# Mutations in a minibinder against outer-membrane lipoprotein carrier protein

The target was outer-membrane lipoprotein carrier protein.

Target sequence: MFVLKARHLMAAGLVSLAAWSAGAQAGAIEQLNAFVSNVTTARGEFVQRQVKGGANGSPLRVAGTSSGDFTFSRPGRFVWRYLKPYEQQLSADGQMLYIYDKDLSQVTERKLDASLGSSPAAILFGSNDLAKNFVLKEGGTKDGIDWVELTPKAKDTQFERVAIGFRAGELEGMELRDAFGNTTLLTFSHIQKNPQLPASAFRFVPPKGADVIKQ

Starting binder sequence: SEELKRQMQDDFDDFQDLYEKIVDPVNKTGKGLDFANIAKEILEQFIREVNDTEEDDSLSPEEREEELEKALYRFRIRKFSFEVLLLFPVMIPN

Predicted structure:
């Protein structure tokens, strides 16, 4: 069981286990810039793993796994949908973010703001000018996956570092290291680039009966 | 039941560990106050729901067990939602 998950998640790579190769000709920065510049809309699937590292030298462990799908339209419009283990949907319409928790019948409303531009979401769903918000660095190649490291320029962001992996120009995964010592691994699959999307794809209407919390 | 109590304690302790990781920087630097407040409220809500259930003399033992299972389920969902919020931090600036 874990071996099968590790094979799928090894495409995203556990950075701590890998000896990264430097010096690939077609670097990950070029692949990232091409992806951001050429992919305006997308849909796909993801598997997310939370990795916790031990205080007092405890070994790293997988603390949780979730999965679902996503759709986005640059800039600032996305639907990110957790389907397992709990159903939760994040919907951004370019102005507002809605967080819908189906099992609690609860919707939280927030304004999209500049903090999104300094987050990992900015890489997938934000503007196509990554150099404004991040310092980009080649992270090397492992098992055919080219990694780029992104360090936020903004002070006091909640993320220390993001790594994005490409295989032959295709988005393969992300590794997110937050300021609290947690690491999140994302593996992407079945990405459809630049699909035609209806105008309503990013419109969210709170379900009847849901508790709406404005923040 | 003993298994339910064990699960409730384990999940609470795990989330309290995360809360303490967030609070320590807040005490030293002021960073993460909003996240600390959200996590604290999740912990307090769970405590309140458990205490309210234990203090409700009108519940049969079966009804009490069912309400505790619901409280644990809601806590797990709120915990998951908080971990998602850490990935998609959309804070409204003041």
């Amino acid at each position: 069981m874990f071996v099968l998950k590790a094979r799928h998640l090894m495409a995203a790579g556990l950075v701590s286990l890998a000896a990264w190769s430097a010096g690939a000709q077609a670097g990950a920065i070029e692949q990232l810039n091409a992806f951001v510049s050429n992919v305006t809309t997308a849909r796909g699937e993801f598997v997310q793993r939370q990795v916790k590292g031990g205080a007092n030298g405890s070994p790293l462990r997988v603390a949780g796994t979730s999965s679902g799908d996503f759709t986005f339209s640059r800039p600032g419009r996305f639907v990110w949908r957790y389907l397992k283990p709990y159903e939760q949907q994040l919907s951004a319409d370019g102005q507002m973010l809605y967080i819908y928790d189906k099992d609690l019948s609860q919707v939280t409303e927030r304004k999209l703001d500049a903090s999104l531009g300094s987050s990992p979401a900015a890489i997938l769903f934000g503007s196509n000018d990554l150099a404004k918000n991040f310092v980009l660095k080649e992270g090397g190649t492992k098992d055919g996956i080219d990694w780029v490291e992104l360090t936020p320029k903004a002070k006091d962001t909640q993320f220390e570092r993001v790594a994005i992996g490409f295989r032959a120009g295709e988005l393969e995964g992300m590794e997110l290291r937050d300021a609290f010592g947690n690491t999140t691994l994302l593996t992407f699959s079945h990405i459809q680039k630049n699909p035609q999307l209806p105008a309503s794809a990013f419109r969210f209407v709170p379900p009847k009966g849901a508790d709406v919390i404005k923040q | 039941s003993e298994e339910l109590k064990r699960q409730m304690q384990d999940d609470f302790d795990d989330f309290q560990d995360l809360y303490e990781k967030i609070v320590d920087p807040v005490n030293k630097t002021g960073k993460g106050l909003d996240f600390a407040n959200i996590a604290k409220e999740i912990l307090e809500q769970f405590i309140r729901e458990v205490n309210d259930t234990e203090e409700d003399d009108s519940l049969s033992p079966e009804e009490r067990e069912e309400e505790l299972e619901k409280a644990l389920y809601r806590f797990r969902i709120r915990k998951f939602s908080f971990e998602v919020l850490l990935l998609f931090p959309v804070m409204i600036p003041n």

All structures and effects described here were computed predictions, and binding was never measured.

1. P89Q left predicted binding about the same, and the starting design remained the current lead. In the binder's C-terminal loop, Pro89 had rested against target Ser119, Gln158 and Phe159, whereas Gln89 found no lasting partner. The binder shifted and lost hydrogen bonds to target Asp103 and Gln158. The contacts did not explain why these losses cost so little.

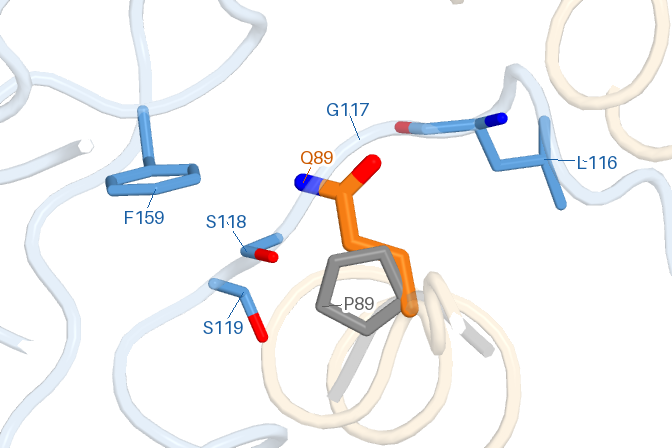
P89Q near target Leu116, Ser119 and Phe159, with the old binder overlaid on the new pose (old side chain gray, new orange, target residues blue). These views use one predicted model apiece and draw its polar contacts as dashes; the text goes by what most predictions agree on, which may be fewer bonds.

2. I77H, in helix 3, was predicted to diminish binding and was dropped. Histidine kept the isoleucine's contacts with target Tyr86, Asp103 and Leu104 and added hydrogen bonds to Asp101 and Asp103. However, the binder moved, and its Leu86 lost a backbone hydrogen bond to target Gln158. The new bonds may not have repaid the cost of drawing a polar ring out of water.

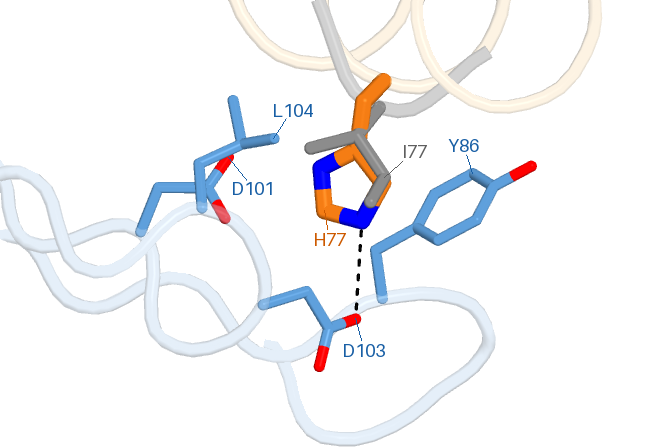
I77H with target Tyr86, Asp101, Asp103 and Leu104.

3. The P25F candidate was predicted to bind far more tightly and became the current lead. Pro25, in binder helix 1, had made no consistent target contact, but phenylalanine lay against target loop residues Asp156, Thr157, Gln158, Ala179 and Phe180. Binder Leu18 and Lys21 also gained contact with target Phe180, as did binder Thr29 with target Asp156. The ring probably covered unused surface, and removing a proline may also have steadied the helix.

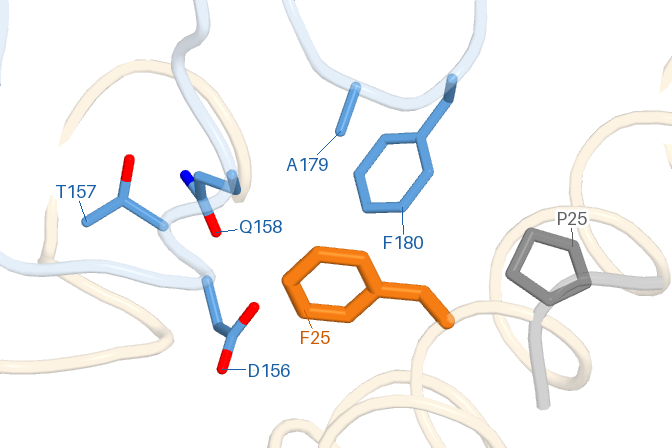
P25F with target Asp156, Thr157, Gln158, Ala179 and Phe180.

4. Y73W, in helix 3, ranked level with the current lead and was not kept. Binder Tyr73 had touched target Tyr86 and Asp103 and hydrogen-bonded to the latter. Tryptophan retained only the packing against Asp103, suggesting that the tyrosine's hydrogen bond contributed little.

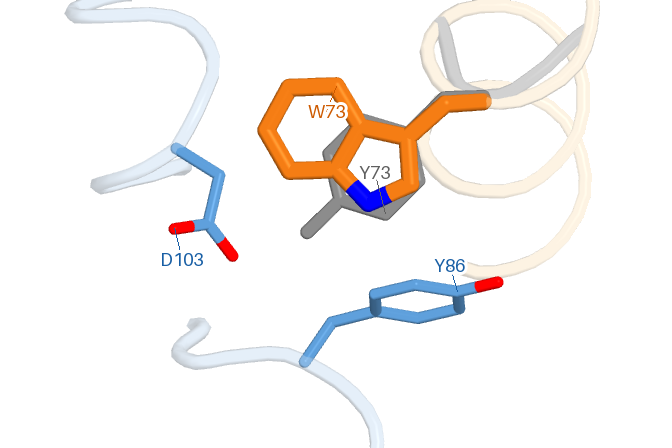
Y73W beside target Tyr86 and Asp103.

5. I92K made no appreciable difference to predicted binding and was set aside. Ile92, in the binder's C-terminal loop, had no regular partner, while lysine brought a positive charge close to that of target Arg110. A flexible, solvated side chain may have softened the repulsion. Elsewhere, binder Lys31 gained contact with target Asp156.

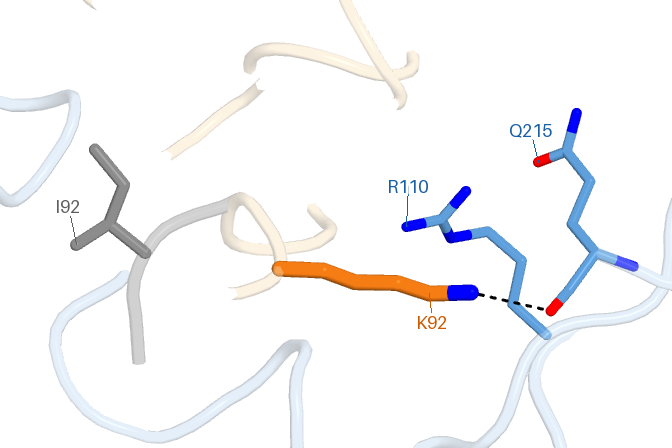
I92K near target Arg110 and Gln215, with the old binder overlaid on the new pose.

6. V84N was predicted to boost binding and joined P25F in the current lead. Val84, in binder helix 3, had sat against target strand residues Tyr82 and Leu90. Asparagine gave up the Leu90 contact but stayed against Tyr82 and hydrogen-bonded to target Gln48, Tyr82 and Gln88. Its amide, both a donor and an acceptor, probably satisfied polar groups that valine could only cover.

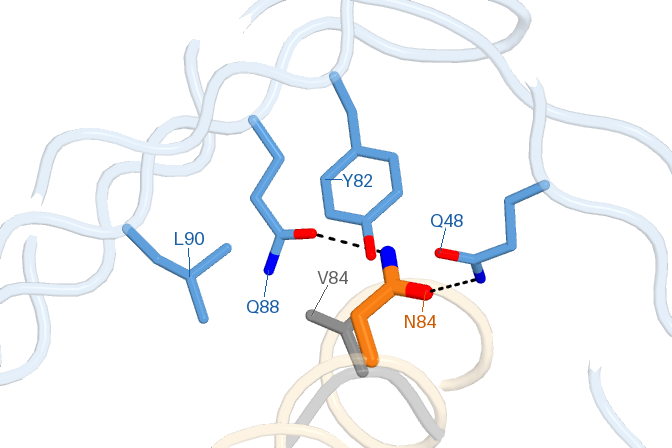
V84N among target Gln48, Tyr82, Gln88 and Leu90.

7. V90M ranked alongside the current lead and was not retained. Binder loop residue Val90 had no persistent target contact at this stage, and methionine only grazed target Asp113 and Gly117. The longer hydrophobic side chain apparently found no pocket to fill.

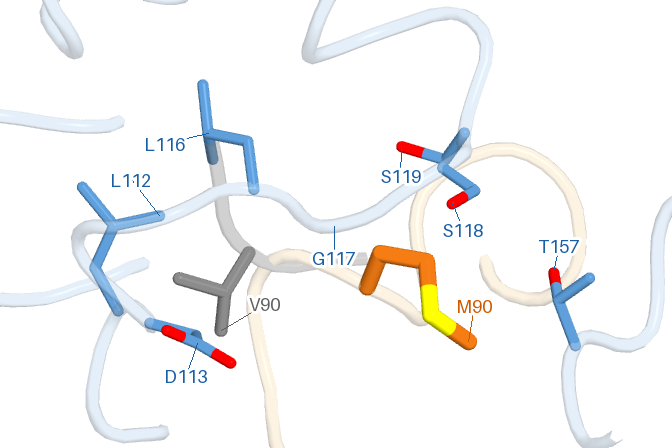
V90M near target Leu112, Asp113, Leu116 and Gly117.

8. G32F, in the loop after helix 1, left predicted binding essentially unchanged and was not adopted. Unlike glycine, phenylalanine reached target Gln158. The binder repositioned, however, and its Phe25 lost contact with that same residue, while its Lys31 engaged target Lys155 and Asp156. Gains and losses may have cancelled out.

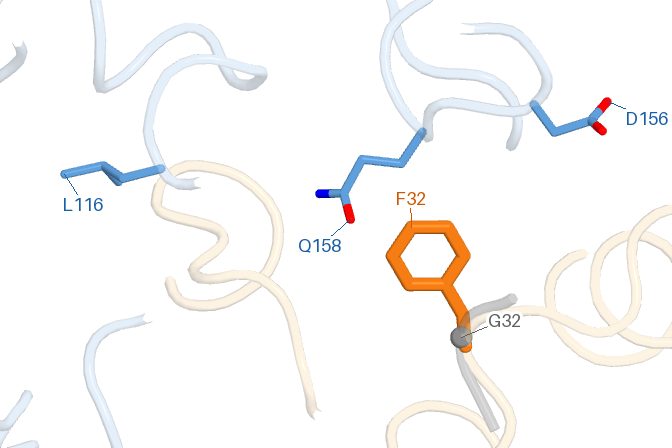
G32F with target Leu116, Asp156 and Gln158.

9. I92L ranked neither higher nor lower, so the current lead stood. Binder Ile92 by now lay against target Leu112, whereas leucine merely brushed target Asp113. Exchanging these similarly sized side chains thus removed a contact that seemed to matter little.

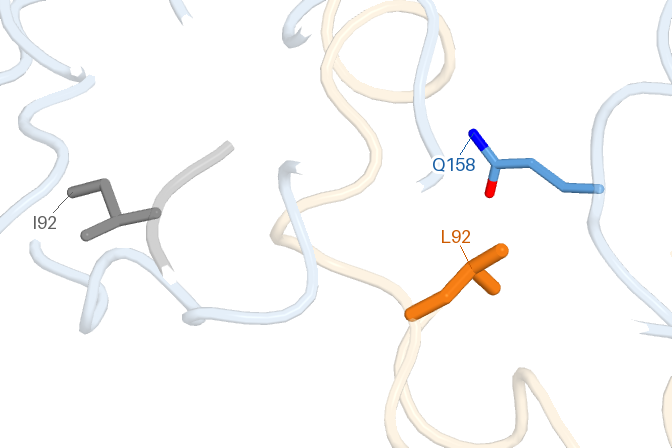
I92L and target Gln158, with the old binder overlaid on the new pose.

10. The I92Q candidate was predicted to bind about as tightly as the current lead and was not kept. Glutamine lost the contact with target Leu112 and formed no stable replacement. The binder shifted, with its Pro89 replacing its Met91 against target Ala121. Tolerance of lysine, leucine and glutamine suggested that binder position 92 carried little of the interface.

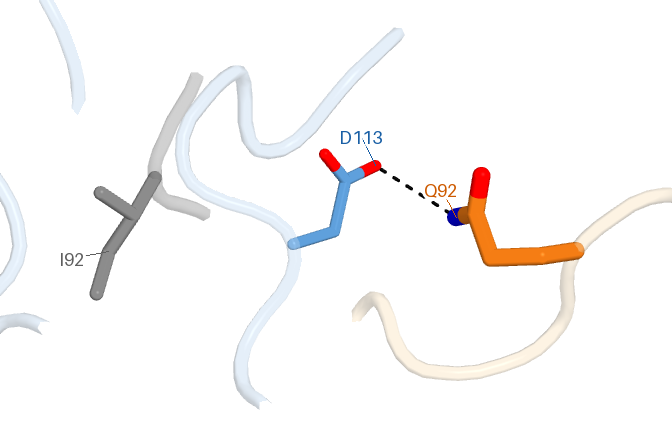
I92Q and target Asp113, with the old binder overlaid on the new pose.

11. M91F had little effect on predicted binding and was not carried forward. Binder loop residue Met91 had contacted target Ala121 and Phe125, while phenylalanine settled against target Leu116 instead. One hydrophobic contact appeared to substitute for another of similar value.

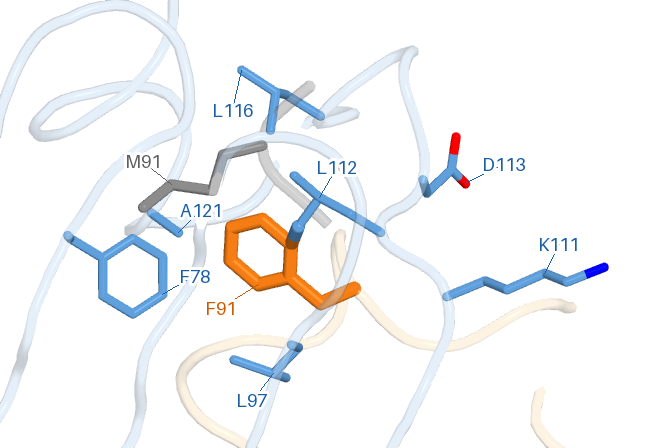
M91F near target Phe78, Leu97, Leu116 and Ala121, with the old binder overlaid on the new pose.

12. P89V ranked higher and was added to the current lead. Binder Pro89 had only skimmed target Leu116, Ser119 and Gln158, whereas Val89 formed a backbone hydrogen bond to Gln158. Binder Phe88 gained a backbone hydrogen bond to target Ser119, and binder Val90 met target Ser118, although helix 3 lost some packing. Replacing proline frees a backbone NH and may have let the loop settle differently. Glutamine had brought no gain in the starting design, so valine's shape or the intervening mutations probably mattered too.

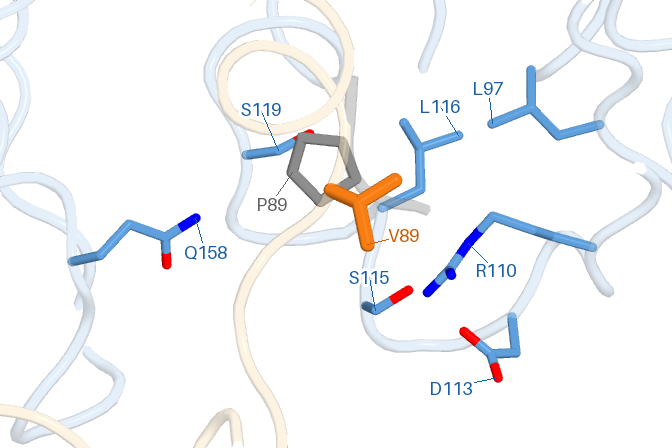
P89V with target Ser115, Leu116, Ser119 and Gln158.

13. M91F, now combined with Val89, left predicted binding much as it was and was not adopted. In this arrangement, binder Met91 lay against target Gln158 and Phe180 and made a backbone hydrogen bond to Gln158. Phenylalanine preserved all of these interactions, consistent with a site that accepted either large hydrophobic side chain.

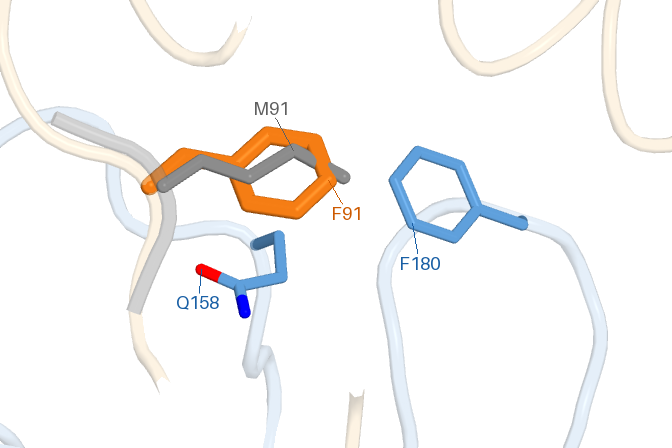
M91F beside target Gln158 and Phe180.

14. K31V ranked on a par with the current lead, and lysine was retained. In the loop after binder helix 1, Lys31 had leaned on target Asp156 and hydrogen-bonded to the backbone of target Lys155 and Asp156. Valine kept only a glancing contact with Asp156. The lost bonds may have offered little advantage over bonds to water.

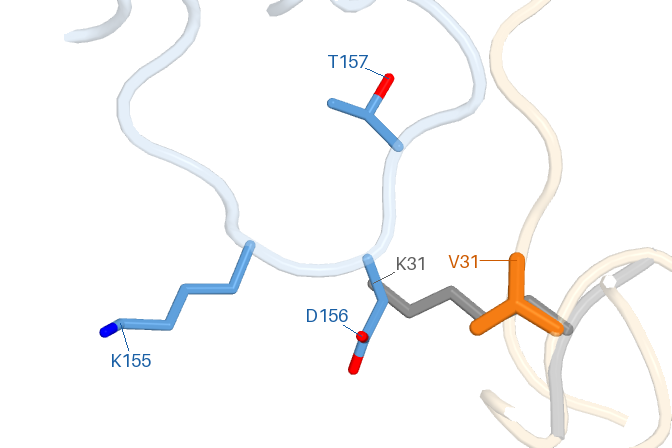
K31V with target Lys155, Asp156 and Thr157.

15. V90S was predicted neither to boost nor to diminish binding and was set aside. Binder Val90 now rested against target Ser118, Ser119 and Phe159 and shared a main-chain hydrogen bond with target Ser115. Serine kept that bond and added others to Ser118 and Ser119, but no longer touched Phe159. The polar gains plausibly offset the lost hydrophobic packing.

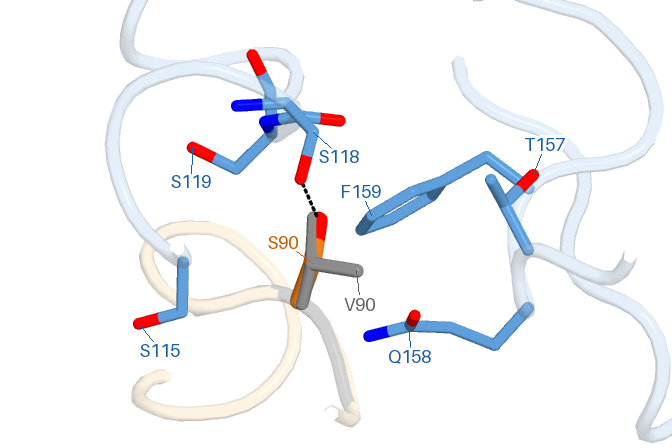
V90S among target Ser115, Ser118, Ser119 and Phe159.

16. S81R, in helix 3, ranked about equal to the current lead and was not kept. Binder Ser81 had hydrogen-bonded to target Gln88 and Asp101. Arginine extended along target Gln88 and Ile99, forming a salt bridge with Asp101 and a hydrogen bond with Gln106. The cost of ordering and desolvating a long, charged side chain may have absorbed the benefit.

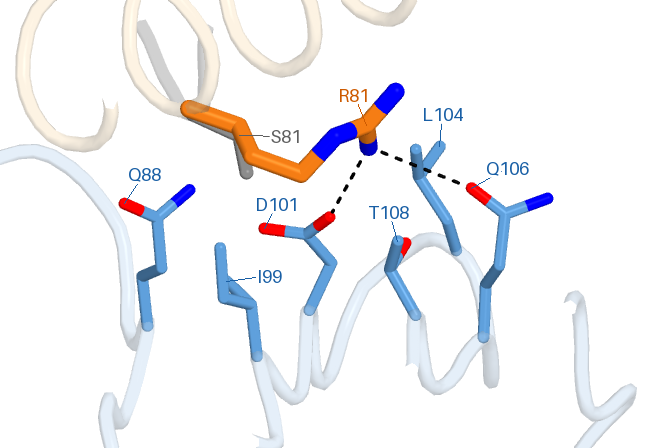
S81R with target Gln88, Ile99, Asp101 and Gln106.

The best design overall combined P25F, V84N and P89V and was predicted to bind far more tightly than the starting design, with a confidently modelled interface.

Final binder sequence: SEELKRQMQDDFDDFQDLYEKIVDFVNKTGKGLDFANIAKEILEQFIREVNDTEEDDSLSPEEREEELEKALYRFRIRKFSFENLLLFVVMIPN

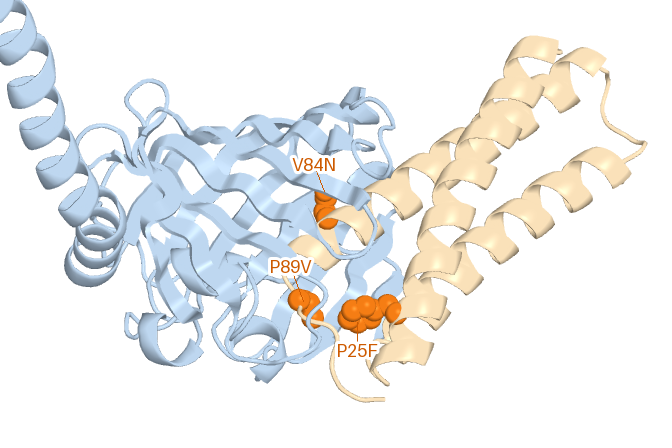
The whole final complex, with the target pale blue, the binder pale orange and the side chains changed by P25F, V84N and P89V as orange spheres.

Against this target, the predictions most strongly favored an aromatic ring at binder position 25, covering the target loops around Gln158 and Phe180. They also favored a small amide at binder position 84, facing target Gln48, Tyr82 and Gln88, and valine over proline at binder position 89, where the loop backbone bonded to the target. Binder Phe80, against target Tyr82 and Tyr86, and binder Phe88, among target Phe78, Trp80, Leu90, Ala121 and Phe125, supplied further aromatic packing, although neither was varied.

The predictions favored keeping hydrophobic isoleucine at binder position 77 and avoiding histidine there. Binder positions 31, 32, 73, 81 and 90 to 92 tolerated the alternatives tried without benefit, so extra bulk or hydrogen bonds alone were no reason to expect tighter binding.